# A nanobody on a helical face of Symplekin

The surface this nanobody covers is a mostly helical patch of Symplekin from the sponge Geodia barretti. Exposed aromatic and aliphatic side chains lie there alongside lysines and other polar groups. The target sequence may represent a single domain of the protein.

Target sequence: MANFVPLSEQQEADEATESKPTTQKVISLLNEAQLEQRQKKMDCLYQVKELVINKDPDLLDSFLDEVIAFQQDTSPEVRKFVVQFMQDACKTDDGLLVRVIPMLSYMIEDLNSSVVKRVMTAFMQLYMMAFVYTVKSKSSPEDIKEMWKALHETKLRAVDMLEAENDGIRTMAIKFIEIVILAQTTKEPV

Starting nanobody: EVQLVESGGGLVQPGGSLRLSCAASDYSFNFNLMGWYRQAPGKGREFVAAIINERIIYYADSVKGRFTISRDNSKNTVYLQMNSLRAEDTAVYYCAAIQVYEEYSEYWGQGTQVTVSS

This is the structural model for those sequences.
Amino acid sequence: MANFVPLSEQQEADEATESKPTTQKVISLLNEAQLEQRQKKMDCLYQVKELVINKDPDLLDSFLDEVIAFQQDTSPEVRKFVVQFMQDACKTDDGLLVRVIPMLSYMIEDLNSSVVKRVMTAFMQLYMMAFVYTVKSKSSPEDIKEMWKALHETKLRAVDMLEAENDGIRTMAIKFIEIVILAQTTKEPV
Amino acid sequence: EVQLVESGGGLVQPGGSLRLSCAASDYSFNFNLMGWYRQAPGKGREFVAAIINERIIYYADSVKGRFTISRDNSKNTVYLQMNSLRAEDTAVYYCAAIQVYEEYSEYWGQGTQVTVSS
């Protein structure tokens, strides 16, 4: 049954439309996550990911921006969760690559080194997925160009990180460059 | 500047085979992607097969097991071996090459007709 007579989209969703129980639970969990801290916030966010990635992937596109907004949270653990969520979202729906990759590229500048390492790890996989998406995509040429611009800038930042004082960052930069150059070996059918 | 020239199209009976070739002229760089697309009458252009970074091969589901893409780097040429052809494979086949080094660039051939008729 479709929505037909809304006063507003929110009011219409609440009153006129049969929402999936999952949709209502995701909304409640996101509202709770905004108010909670530490482990309770993380528990809410993990439940949201389970619902929109694993149980009802049709909801992913609808809630993508709301989950990604937590990329500005003060907790590095929350920001690392958002990186993993972005990666998992793209694995679920590769049409999201053109939206996610530019937003993820911003996070390579994170002040927390473990967040930066998680971002680089995510890009190792997303880089190859971007090639596959490019060959099969129906996205506009402009969206594809912007995605590749962000990927190129990320590669340049990884090269800069070869000179980082942090040993872990340097090691990750080396691995990123090896993976990006050598291409993904495990995802391609013959 | 970069030119892609397809060849090898033609008329074939169902169950037959064809081999398409695409030569990239006057180009010294490896493309990040080289591949084949096709457009049937009244339909949009659809992906067929690609070689990514000279190593990873990806096929559309409709052609897996019947088509094989390969590349001869000494001739700067990519091939599409098409076996067990069906009427629904009838289309204009286009070669494409893509670079993403600093900027995204697409290059397309003129197309070669493949007709599978009973």

Residues are numbered sequentially along each chain, not by an antibody scheme. In the starting complex, the target's Phe131, Val132, Thr134, Val135 and Lys136 form a helical stretch that meets the nanobody's framework and its three binding loops, CDR1, CDR2 and CDR3. CDR3 also reaches the target's Ile144, Lys145, Trp148 and His152, while CDR2 extends to its Leu182 and Gln184.

Every effect on binding described here, like every structure, comes from computation and has not been measured in an experiment. Each round makes one change to the running best and is judged against it.

## CDR2 and the helix ends

Round 1 makes the CDR2 change Arg55Val, and predicted affinity is about the same. The binder's arginine rests against the target's Leu182 and hydrogen-bonds to its backbone. Valine has no side-chain donor and only grazes the target's Ala183, Thr185 and Lys187, while the binder's Leu33 loses contact with target Phe131. These losses cost little, which suggests that the arginine's bond contributes little. The starting design remains the running best.

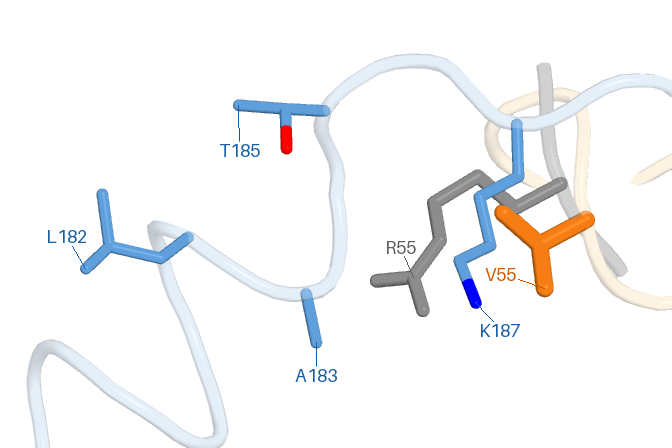
Arg55Val, with the old side chain in gray, the new one in orange, and the target's Leu182, Ala183, Thr185 and Lys187 in blue. In every panel, a dashed line is a polar contact in that particular model; only those that persist from model to model count as bonds in the text.

In round 2, Tyr58Glu, also in CDR2, outperforms the starting design in silico. Tyrosine lies against the target's Val132 and Lys136. Glutamate keeps both contacts and adds a salt bridge, pairing its negative carboxylate with the lysine's positive amine. The pose also shifts: the binder's Phe47 reaches target Lys136, its Ile52 reaches target Val135, and its Asn53 hydrogen-bonds to the backbone of target Ala183. The gain plausibly reflects both the charge pair and this reseating. Glu58 is carried forward in the new running best.

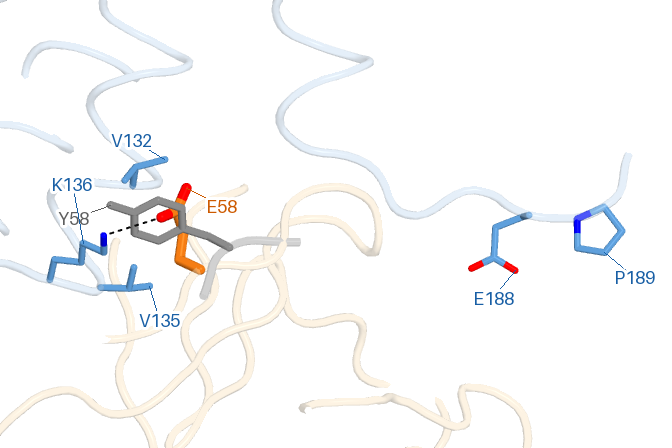
Tyr58Glu beside the target's Val132, Val135, Lys136, Glu188 and Pro189.

## Around Trp148 and Lys136 of the target

Round 3 tries Val100Tyr in CDR3, which is predicted to be severely damaging. The binder's valine sits against the rings of the target's Phe131 and Trp148. With tyrosine there, the nanobody cannot be placed reliably, so there are no new contacts to interpret. An aromatic side chain might seem a natural partner for these rings, but the space probably suits something much smaller. Val100 stays.

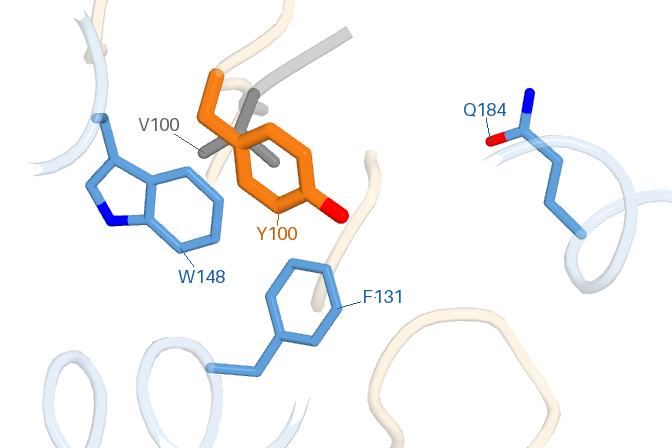
Val100Tyr with the target's Phe131, Trp148 and Gln184.

With Glu58Asp in round 4, predicted affinity is lower. Aspartate preserves the salt bridge to the target's Lys136, but it is one methylene group shorter and no longer touches target Val132. The binder's Tyr101 also loses its packing against target Gln184. Charge alone therefore seems insufficient to match glutamate, whose length lets it serve both neighbours. The running best keeps Glu58.

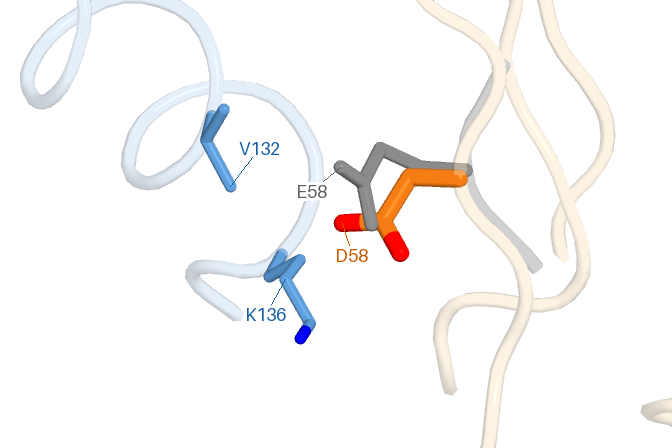
Glu58Asp next to Val132 and Lys136 of the target.

Round 5 introduces Tyr104Glu in CDR3, and the variant is far less likely to bind, by the model. The tyrosine spreads across the target's Thr134, Ile144, Lys145 and Trp148, whereas the glutamate variant has no dependable binding arrangement. A nearby lysine does not guarantee a useful salt bridge. Here the likely costs are losing a broad ring and bringing a charge onto a largely nonpolar surface. The change is dropped.

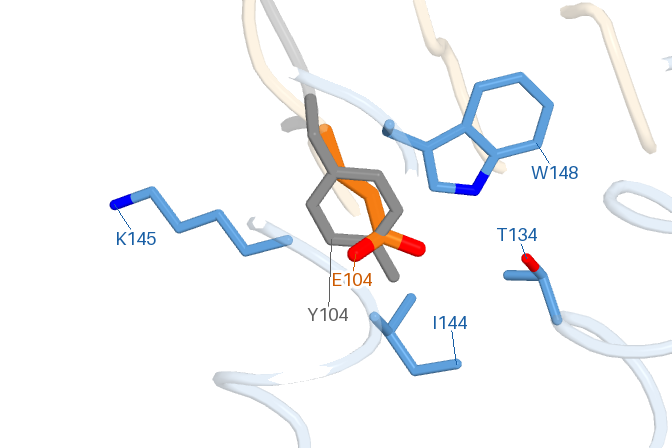
Tyr104Glu among the target's Thr134, Ile144, Lys145 and Trp148.

The CDR3 change Tyr101Phe, in round 6, is predicted to be tolerated, with no clear gain or loss. The binder's Tyr101 uses its backbone to hydrogen-bond with the target's His152 and Lys155. It also leans on target Gln184 and bonds to that residue's backbone. Phenylalanine, which lacks the hydroxyl, retains only the backbone bond to Lys155, so the hydroxyl appears dispensable. The running best stays as it is.

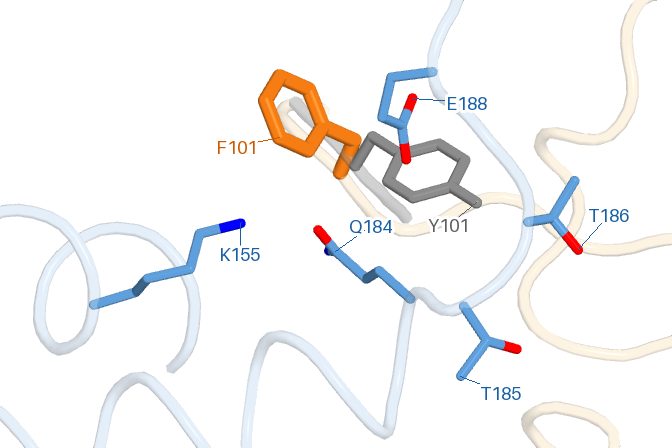
Tyr101Phe with the target's Lys155, Gln184, Thr185, Thr186 and Glu188.

Round 7 makes Tyr104Asp, and this design is expected to be a much weaker binder. The tyrosine's contacts with the target's Thr134, Ile144, Lys145 and Trp148 give way to a complex too uncertain to read. Aspartate has glutamate's charge and even less reach, so it probably suits this surface poorly for similar reasons. Tyr104 is retained.

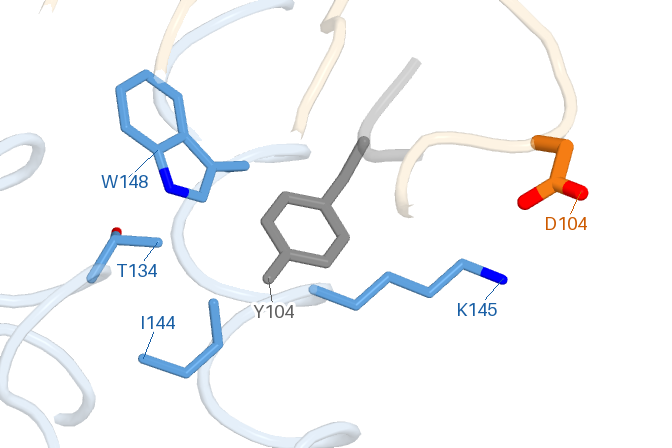
Tyr104Asp, laid onto the earlier design's pose, with the target's Thr134, Ile144, Lys145 and Trp148.

## The Phe131 helix and its surroundings

In round 8, Ile52Tyr in CDR2 underperforms the running best in silico. The binder's branched isoleucine fits against the target's Phe131, Val132 and Val135. Tyrosine keeps Phe131 but loses both valines. A long, flat ring seems to follow this helix surface less well, so a larger side chain ends up covering less of it. Ile52 stays.

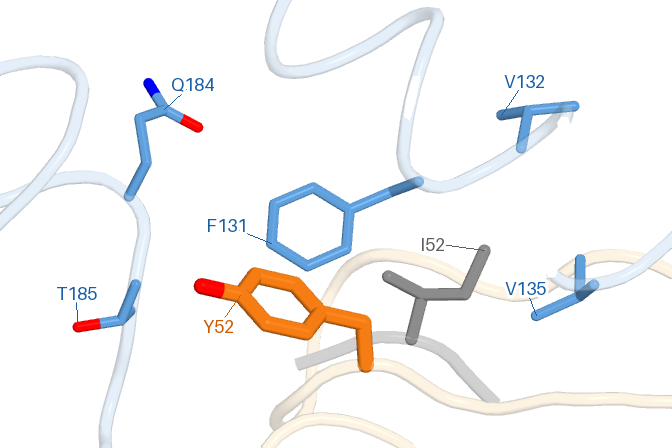
Ile52Tyr near the target's Phe131, Val132, Val135, Gln184 and Thr185.

Round 9 brings Phe31Thr to CDR1 and leaves predicted affinity essentially unchanged. The phenylalanine only brushes the target's Thr186, and threonine makes no consistent contact. Elsewhere, the binder's Ile98 gains target Thr134, its Ile52 loses target Val135, and its Asn53 and Tyr101 stop resting on target Gln184. Position 31 appears peripheral, and the change is not carried forward.

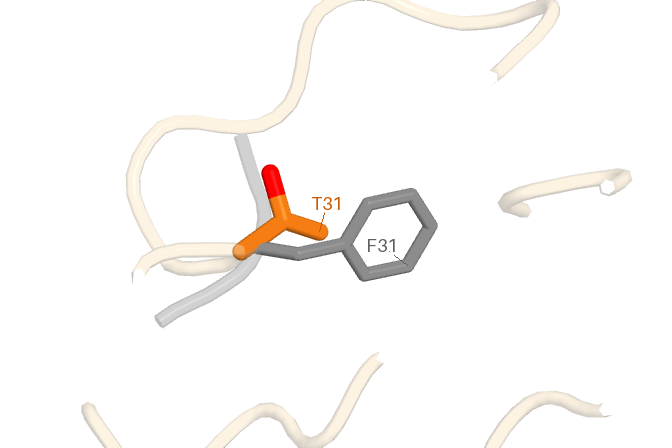
Phe31Thr, with no target residue close enough to be drawn.

Tyr104Gln, in round 10, gives a far lower predicted affinity. Glutamine remains near the target's Thr134, Ile144, Lys145 and Trp148 but merely skims the surface that tyrosine covers. The backbone bond from the binder's Tyr101 to target Lys155 also disappears. Because glutamine is neutral, negative charge cannot be the whole explanation at position 104, and the missing ring is the likelier common cause. The running best is unaltered.

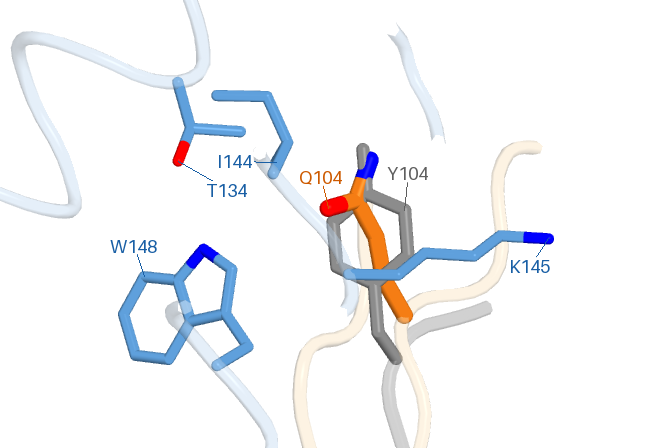
Tyr104Gln facing Thr134, Ile144, Lys145 and Trp148 of the target.

Round 11 tests Glu58Phe, which underperforms in silico by a wide margin. Phenylalanine still touches the target's Val132 but gives up both the packing and the salt bridge with target Lys136. The binder's Leu33 also loses target Phe131, and its Ile52 loses target Val135. Taken with the tyrosine and aspartate results, this suggests that position 58 does best with both reach and negative charge. Glu58 remains.

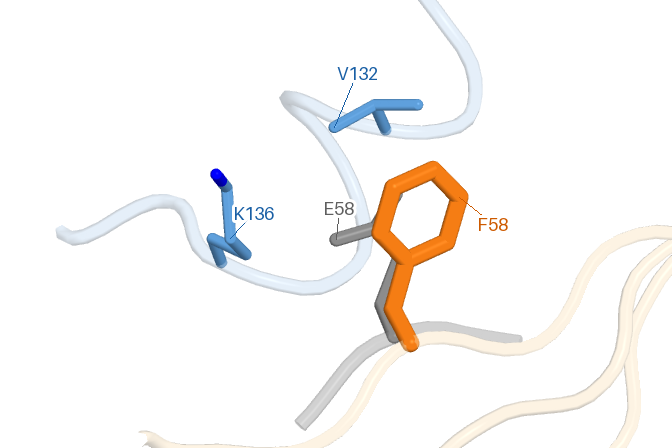
Glu58Phe alongside the target's Val132 and Lys136.

In round 12, Tyr104Ser makes the nanobody much less likely to bind, by the model. No trustworthy placement emerges once the tyrosine is gone from the target's Thr134, Ile144, Lys145 and Trp148. Serine offers a hydroxyl but almost none of the ring's area, which supports the inference that broad packing matters here. The change is discarded.

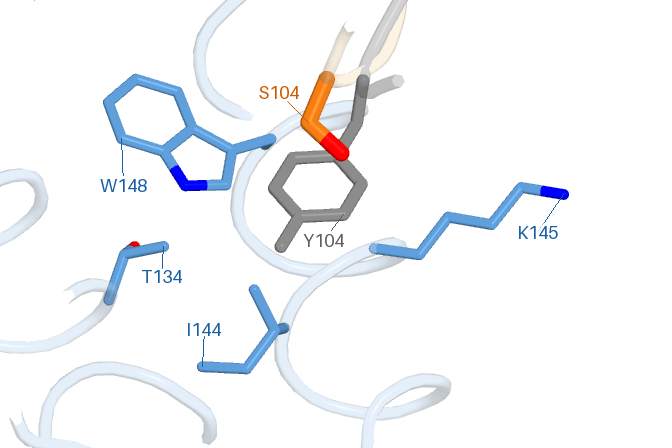
Tyr104Ser and the target's Thr134, Ile144, Lys145 and Trp148.

Round 13 puts Leu33Pro into CDR1, and the variant performs about as well as the running best in silico. Proline preserves leucine's contacts with the target's Phe131 and Val135. The binder's Ile98 gains target Thr134, while its Asn53 loses the hydrogen bond to target Ala183 and its packing against Ala183 and Gln184. Proline often disrupts a backbone, but its nonpolar ring seems an adequate substitute here. With no clear gain, Leu33 stays.

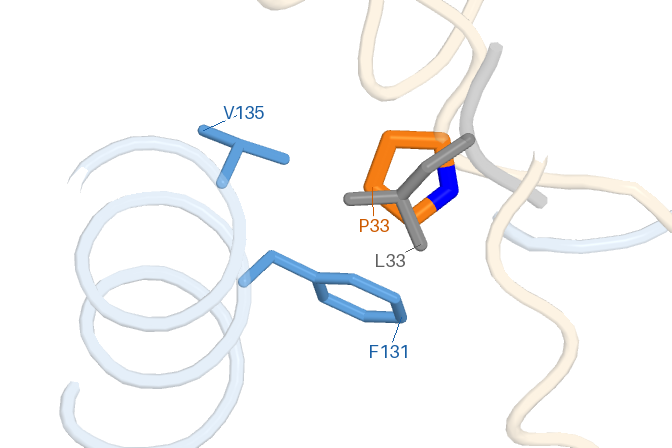
Leu33Pro beside the target's Phe131 and Val135.

Ile52Pro follows in round 14 and is expected to give a weaker binder. Proline touches the target's Phe131 and Val135 but misses its Val132, although the binder's Leu33 picks up target Thr134. Both replacements for Ile52 lose Val132, so that contact may be part of isoleucine's advantage. Proline could also strain CDR2. The running best keeps Ile52.

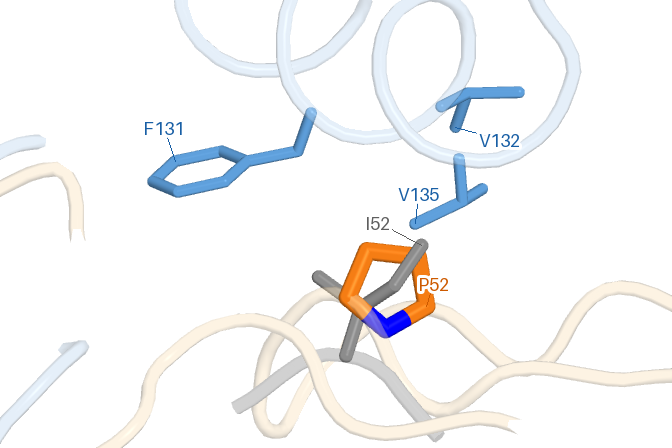
Ile52Pro with the target's Phe131, Val132 and Val135.

## Near Leu182 and Gln184 of the target

Round 15 makes Arg55Lys, which is predicted to be tolerated but brings no advantage. In the running best, the binder's arginine has only a glancing contact with the target's Leu182, and lysine behaves alike. Since valine also makes little difference in the starting design, neither charge nor length seems important here. Arg55 is left in place.

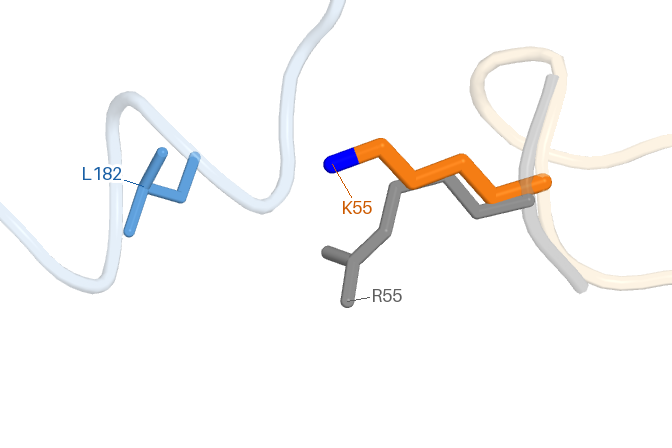
Arg55Lys near the target's Leu182.

In round 16, the CDR3 change Val100Thr is predicted to be advantageous. Threonine has nearly the shape of valine, with a hydroxyl in place of one methyl group. It keeps the contact with the target's Trp148, loses the one with Phe131, and forms a hydrogen bond to target Gln184. Unlike tyrosine, it apparently supplies a polar group without crowding the site. Thr100 joins Glu58 in the running best.

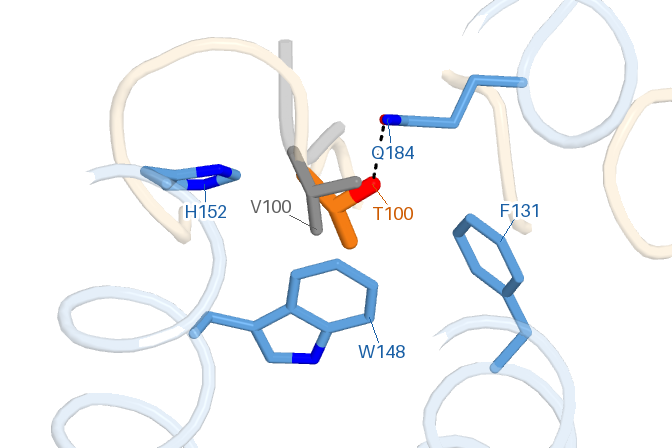
Val100Thr among the target's Phe131, Trp148, His152 and Gln184.

Round 17 tries Asn32Asp in CDR1, and predicted affinity is lower. The asparagine lightly touches the target's Phe131 and Gln184, whereas aspartate settles against Gln184. The binder's Thr100 gains target Phe131, and its Asn53 loses target Gln184. These contacts do not clearly explain the decline, though partly burying an unpaired charge is one possible cost. Asn32 is kept.

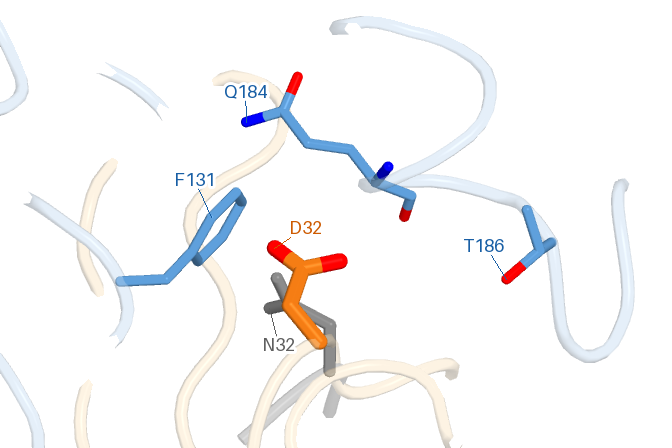
Asn32Asp with the target's Phe131, Gln184 and Thr186.

## The whole interface

The best design overall carries Tyr58Glu and Val100Thr. It is expected to be a much stronger binder than the starting nanobody, although confidence in its modelled interface is only moderate.

Final nanobody: EVQLVESGGGLVQPGGSLRLSCAASDYSFNFNLMGWYRQAPGKGREFVAAIINERIIEYADSVKGRFTISRDNSKNTVYLQMNSLRAEDTAVYYCAAIQTYEEYSEYWGQGTQVTVSS

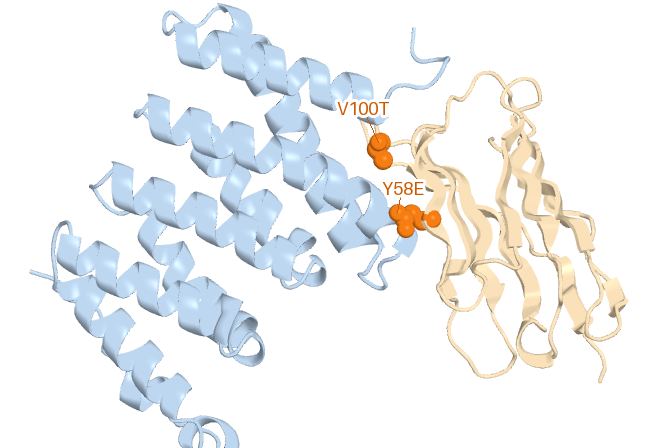
The final complex, with the target in pale blue, the binder in pale orange, and the side chains changed by Tyr58Glu and Val100Thr as orange spheres.

The predictions favor a binder that covers the target's Phe131, Val132 and Val135 with well-fitting nonpolar side chains. The binder's Ile52 spans that patch, supported by Leu33, Phe47 and Ala50, while its Tyr37 bonds to the backbone of target Val135. The roles of Tyr37, Phe47 and Ala50 are inferred from contacts alone. Binder position 104 appears to need a broad ring against the target's Thr134, Ile144, Lys145 and Trp148, though tyrosine is the only aromatic residue tested there.

Around this core, the predictions favor polar groups of the proper size: glutamate at binder position 58 to reach the target's Val132 and pair with its Lys136, and compact threonine at position 100 to touch the target's Trp148 and bond with its Gln184. Binder positions 31, 33, 55 and 101 accept the substitutions tried. The choices to avoid, by the model, are small or polar nonaromatic residues at 104, a bulky ring at 100, tyrosine or proline at 52, a shorter acid or an uncharged ring at 58, and aspartate at 32.